# Side-chain replacements in a minibinder against a Sphingomonas winged helix-turn-helix regulator

The target was a winged helix-turn-helix transcriptional regulator from Sphingomonas, possibly a single domain of it.

Target sequence: MILRDAALGIARFDDFRRSLGIAPNILTRRLAALVRDGLLQKRRYSERPPRDEYQLTAAGRDYIPVLQAIAAWGRTHHGEGKLSTLIDSETGRVVDPVVVDRATGRPLSEMALRYERAED

Starting binder sequence: SEPYDFDASEAGRAFERRFRAAYREIEAARRSGRLSDEEAEHRLRVAFLLAIEALEELYPDHADEFAALGDDDFEALVRRLAR

Structure prediction before any mutation:
């Protein structure tokens, strides 16, 4: 849930810790791993005193729609406990995301699709 | 009540299934030469972290168990799948 919180604007260690209720040593390792593997990056937000925050990289941002689709699937079909709801902050409406083809905007579920085996 | 067994739980099985699918794709790319050994390891580590994030969404009551997974768990899982 670190990447989801980052997408909602949480960027600082103490804010992540407070939001997730996670042990500080575990959070330190998770944030370091996400930075190491290119999903987050550190960025300076204050010069006096110098302070850093964690931001999504392009790769991290591109995963957010995938997480949102997984959560929507879980709300309908599976998932244990209370699942979070995605809300359009401008309208207050519950958002129910679907995967679409970028070129056409058509939901993939409405297209005739095939896979081709990857070649060398 | 019964103690919770993460490995036998649906959450634990879902985690291994998701990572196994990524493992198969990345290893196929490595064996075909489309990825170097270093690139393949990097993608496996990313897939592990992304699987943690995804399963925290699906099983919020088990989020602490997913959060505790670390590099030792990654290495053990890769060794098991390489068999």
């Amino acid at each position: 849930m670190i990447l989801r919180d980052a997408a909602l604007g949480i960027a600082r260690f103490d804010d992540f810790r407070r939001s997730l209720g996670i042990a500080p040593n575990i959070l330190t390792r998770r944030l370091a791993a996400l930075v190491r593997d290119g999903l987050l990056q550190k960025r300076r937000y204050s010069e006096r005193p110098p302070r850093d925050e964690y931001q999504l990289t392009a790769a991290g941002r591109d995963y957010i729609p995938v997480l949102q689709a997984i959560a929507a699937w879980g709300r309908t079909h599976h998932g244990e406990g209370k699942l979070s709801t995605l809300i359009d902050s401008e309208t207050g409406r519950v958002v129910d995301p679907v995967v679409v083809d970028r070129a056409t905007g058509r939901p993939l579920s409405e297209m005739a699709l095939r896979y081709e085996r990857a070649e060398d | 009540s019964e103690p919770y067994d993460f490995d036998a739980s649906e959450a634990g099985r879902a985690f291994e299934r998701r990572f196994r699918a990524a493992y198969r794709e990345i290893e196929a790319a490595r064996r075909s030469g489309r990825l170097s050994d270093e690139e393949a390891e990097h993608r496996l580590r990313v897939a592990f972290l992304l699987a943690i994030e995804a399963l925290e969404e699906l099983y919020p009551d088990h989020a602490d168990e997913f959060a505790a997974l670390g590099d030792d768990d990654f290495e053990a899982l890769v060794r098991r799948l390489a068999r």

All structures and binding outcomes below were predicted by computation, not measured experimentally.

## 1. A63->R

A63->R scored about level with the starting design, which remained the current lead. Alanine in binder helix 3 had only grazed target M1. Arginine packed against M1 and hydrogen-bonded to the target's L20 backbone, without a clear predicted benefit.

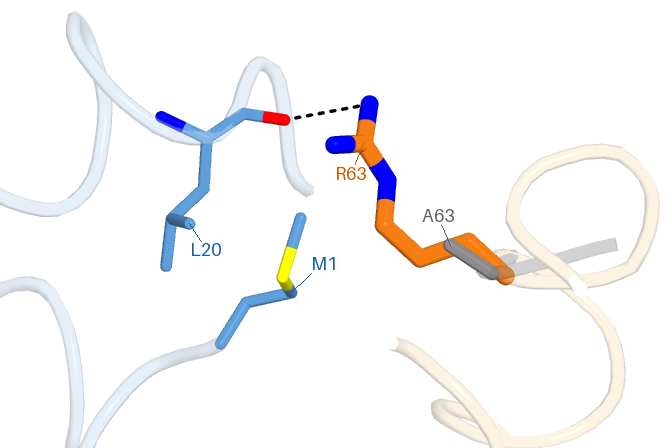
A63->R with target M1 and L20; in close-ups, old side chains are gray, new ones orange and target residues blue. Each close-up shows one of several predicted models, with close polar atoms joined by dashes; the text follows the consensus of the predictions, so the two can differ.

## 2. E56->V + P60->Y

This mutant came out behind in the prediction and had no reliable binding mode. E56, in binder helix 2, had formed a salt bridge with target R30 and a hydrogen bond to the M1 backbone; valine's side chain can make neither. Loop residue P60 had rested against target G81 and L83. Either replacement could have been responsible.

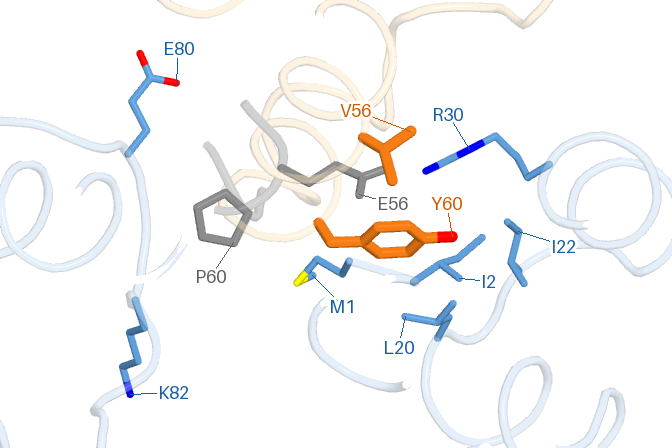
E56->V + P60->Y laid onto the earlier pose, with target M1, I2, L20, I22, R30, E80 and K82.

## 3. R18->H + E53->R

The calculation disfavored this pair and could not place it confidently. R18, in binder helix 1, had barely reached target I70. E53, in helix 2, had hydrogen-bonded to the backbone of target M1, I2 and L3 and paired with R30. Reversing its charge was the likelier cause, since arginine cannot accept those hydrogen bonds and would repel R30.

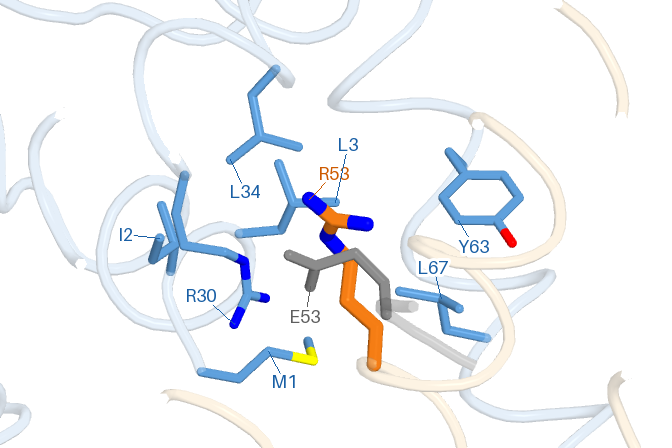
E53->R with target M1, I2, L3, R30, L34, Y63 and L67.

## 4. E41->D

E41->D left the prediction essentially unchanged and was not kept. Neither acid made steady target contact from this helix 2 position. Elsewhere, the binder's A67 backbone gained a hydrogen bond to target R30, while binder L58 and Y59 lost contact with target E80.

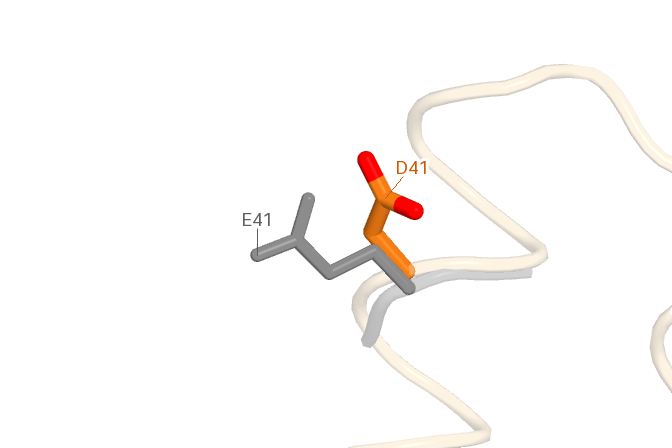
E41->D, with no target residue close enough to be drawn.

## 5. E53->F + A54->L

This mutant was a poorer predicted binder, with an uncertain pose. Phenylalanine removed the carboxylate that had engaged the target's N-terminal backbone and R30. Leucine added bulk where binder A54 had lightly touched target Y63, L67 and I70. The lost polar bonds, crowding or both may have explained the decline.

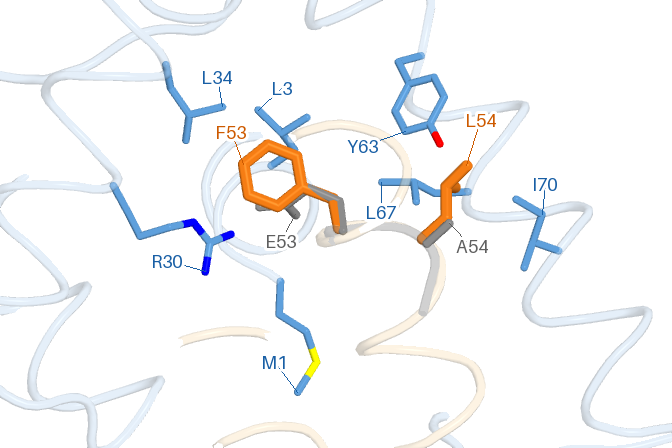
E53->F + A54->L laid onto the earlier pose, with target M1, L3, R30, L34, Y63, L67 and I70.

## 6. E2->P + E38->D + E57->M + A63->R

These replacements came out ahead in the prediction, and all four entered the current lead. Binder position 57, in helix 2, traded a salt bridge with target R4 for packing against M1, L67 and A71, a nonpolar patch suited to methionine. Binder R63 hydrogen-bonded to the target's S19 backbone, while positions 2 and 38 had no steady contact before or after.

The pose also shifted, bringing binder H42 against target R36 and ending a like-charge approach between R36 and binder R45. Because A63->R alone had been neutral, E57->M was a plausible contributor, but it was never isolated.

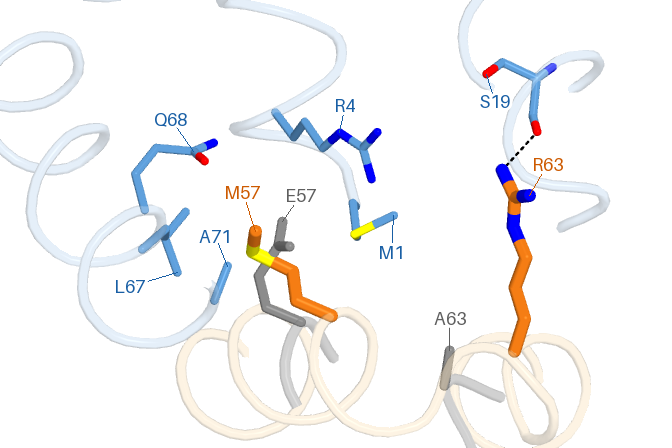
E57->M + A63->R with target M1, R4, S19, L67, Q68 and A71.

## 7. P60->W

P60->W scored far below the current lead and yielded no dependable pose. The binder's proline had packed against target K82 and L83. Tryptophan may have been too large for that site, or the loop may have needed proline's rigidity.

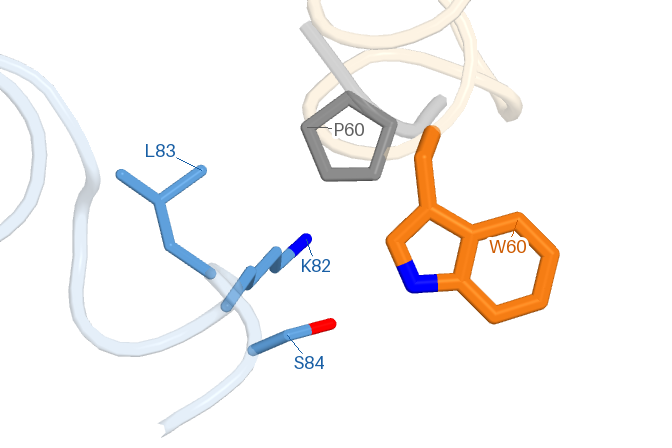
P60->W laid onto the earlier pose, with target K82, L83 and S84.

## 8. E56->D

E56->D was a far better predicted binder and became the current lead. Both acids packed against target M1, but with aspartate, binder I52 also reached M1, and binder E53 gained a hydrogen bond to the M1 backbone and packing against L3. Shortening the side chain probably let helix 2 settle around the target's N-terminus. The gain came despite binder M57 leaving M1 and binder D61 losing a salt bridge with target K82.

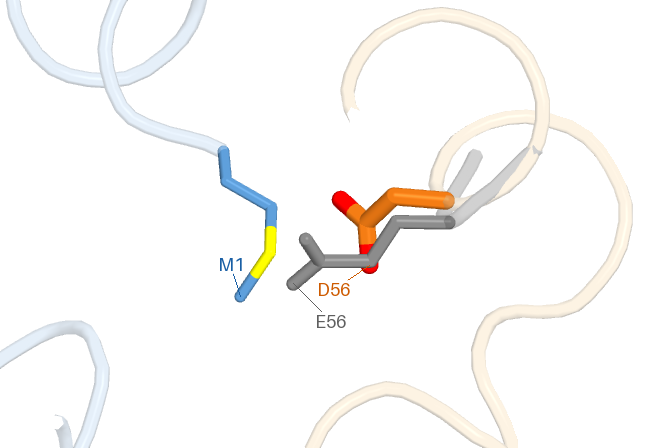
E56->D with target M1.

## 9. F66->L + A68->P

This helix 3 pair was disfavored by the calculation. Binder position 66 kept its backbone hydrogen bond to target R30, and position 68 still only brushed target I26 and R30. The contacts did not explain the result, although proline could have strained the helix.

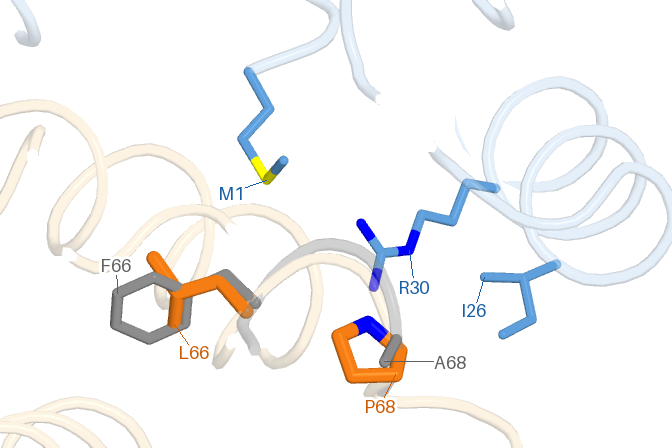
F66->L + A68->P with target M1, I26 and R30.

## 10. L58->M + A68->V

The mutant scored below the current lead. L58, at the end of binder helix 2, had packed against target I70 and W73. Methionine lay against G74, R75 and L83 instead and formed backbone hydrogen bonds with S84. Binder position 68 remained marginal, but M57 lost target A71, P60 lost L83 and A67 lost R30. New contacts from helix 1 apparently did not offset the departure from the hydrophobic site, though neither replacement was tested alone.

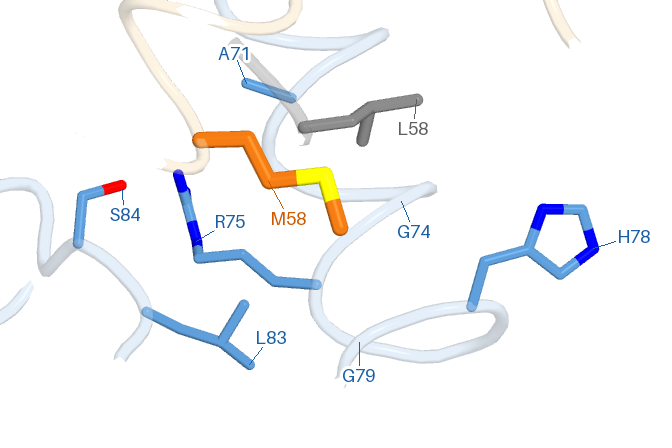
L58->M with target A71, G74, R75, H78, G79, L83 and S84.

## 11. H42->E + L49->Q + A54->S + P60->V

This mutant fell far behind in the prediction, with no convincing placement. Binder H42 had hydrogen-bonded to target R36 and D37, and glutamate could have repelled D37. Glutamine and serine added polarity where binder L49 had packed on target R30 and L34 and A54 had skimmed L67 and I70. Valine removed the proline lying against target L83. The individual effects could not be separated.

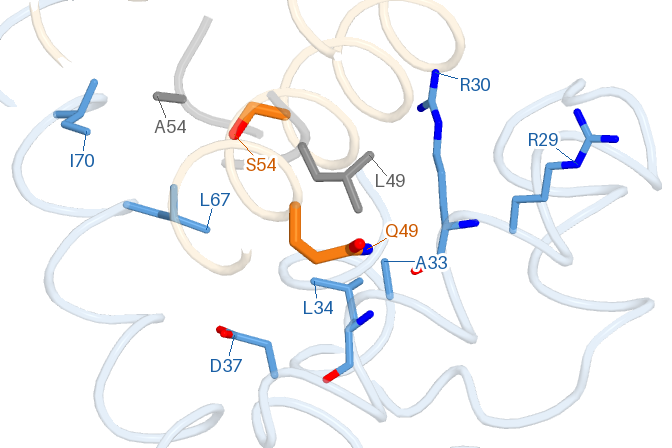
L49->Q + A54->S laid onto the earlier pose, with target R29, R30, A33, L34, D37, L67 and I70.

## 12. E27->M + D56->E + Y59->F + D64->E

The calculation strongly disfavored this combination and found no trustworthy pose. Binder E27 and D64 had lacked steady target contacts, while Y59, which lost its hydroxyl, had packed against target H78. D56->E undid the large predicted gain beside target M1, making it a likely contributor.

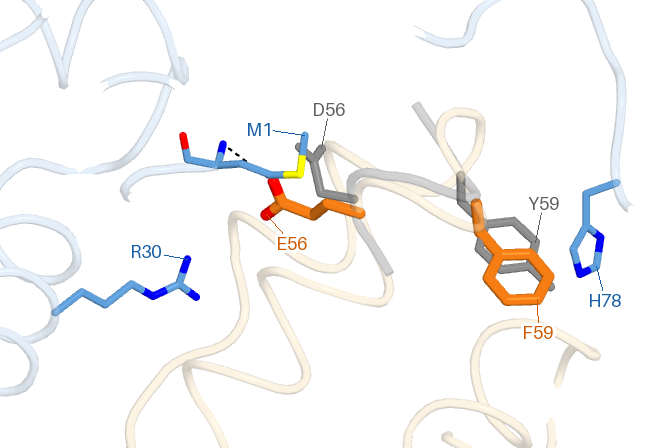
D56->E + Y59->F with target M1, R30 and H78.

## 13. L69->P

L69->P was a much poorer predicted binder, and its pose was unresolved. This binder loop residue had hydrogen-bonded to target R30 through its backbone. Proline restricts backbone geometry and probably distorted the loop presenting that bond.

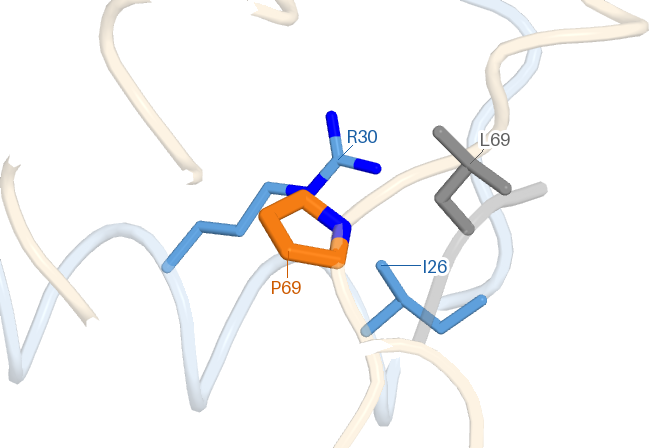
L69->P laid onto the earlier pose, with target I26 and R30.

## 14. L49->F

L49->F came out behind in the prediction. In binder helix 2, leucine had packed against target R30 and L34, whereas phenylalanine touched R30 and A33. Binder H42 also lost its hydrogen bond to target D37. The larger ring seemingly fitted less well, despite added contacts elsewhere with target A33 and E80.

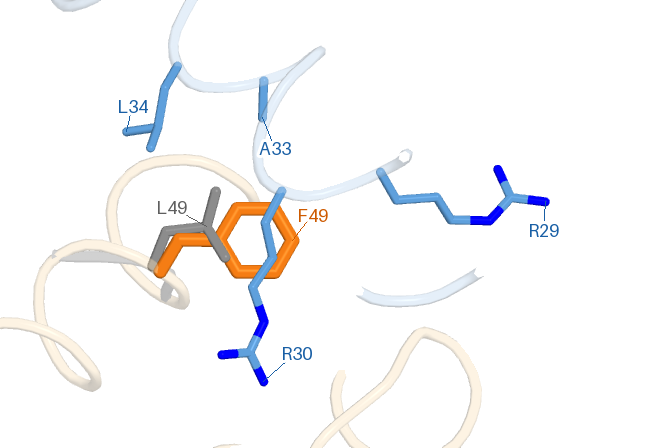
L49->F with target R29, R30, A33 and L34.

## 15. L69->F

L69->F scored on a par with the current lead and was not retained. The backbone hydrogen bond to target R30 survived, and binder L58 and Y59 gained contacts with target E80. Alongside L69->P, this suggested that backbone shape mattered more here than side-chain size.

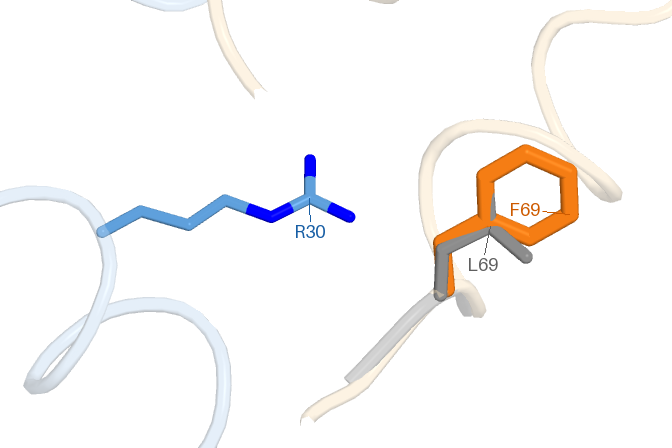
L69->F with target R30.

## 16. F15->L + H62->Q

This pair was favored by the calculation and became the current lead. Neither binder position, 15 in helix 1 or 62 in a loop, had steady target contact before or after. Binder L58 gained packing against target H78, so the benefit may have been indirect, but its source was unclear.

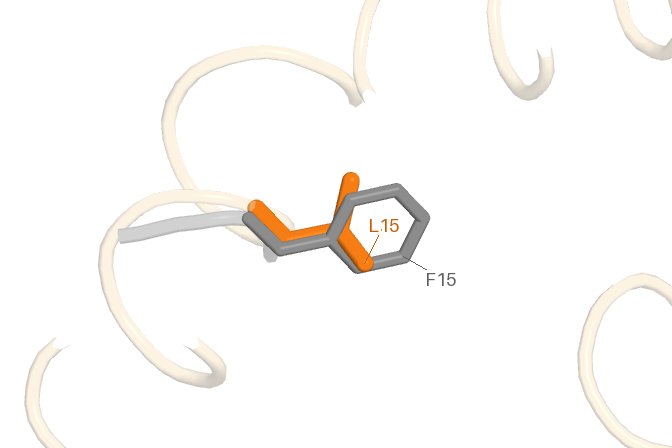
F15->L, with no target residue close enough to be drawn.

## 17. R18->D

R18->D made little difference to the prediction and was not adopted. The binder lost only a glancing contact with target I70. Tolerance of this charge reversal supported E53->R as the likelier problem in mutant 3.

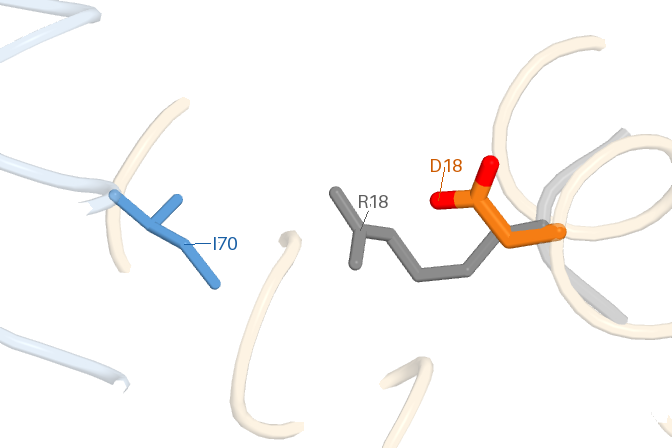
R18->D with target I70.

## Final design and target preferences

Mutant 16 was the best overall, carrying E2->P + F15->L + E38->D + E56->D + E57->M + H62->Q + A63->R. It scored far above the starting design, with a confidently predicted interface.

Final binder sequence: SPPYDFDASEAGRALERRFRAAYREIEAARRSGRLSDDEAEHRLRVAFLLAIEALDMLYPDQRDEFAALGDDDFEALVRRLAR

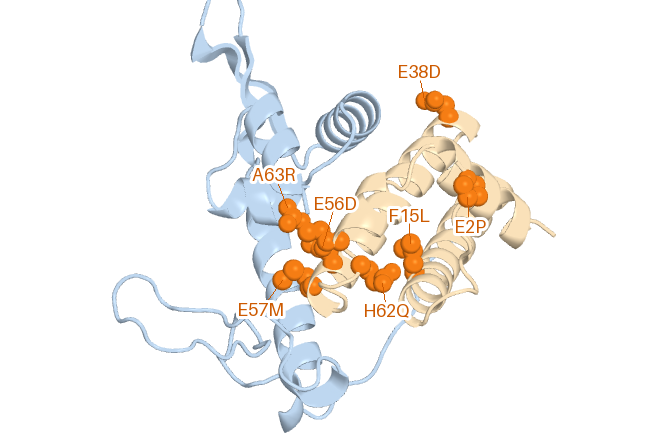
The final complex, with the target pale blue, the binder pale orange and side chains differing from the start as orange spheres.

The predictions favored an interface carried by binder helix 2. At the target's N-terminus they preferred acids: E53 against the M1, I2 and L3 backbone, and the shorter aspartate at position 56. Aliphatic side chains covered the nonpolar surfaces, with binder L49 on target L34, M57 on L67 and A71, and L58 on I70 and W73. Around this core, binder H42 bonded to target D37, P60 packed on L83, and the backbone of residues 66, 67 and 69 engaged R30. Binder R34, D38 and D71 formed salt bridges with target D120, R36 and R29, respectively, though their contributions were not isolated.

On their own, phenylalanine at binder position 49, tryptophan at 60 and proline at 69 were disfavored. Every mutant that replaced E53, L58 or P60 also scored lower, mostly alongside other replacements, so the predictions favored leaving those residues intact.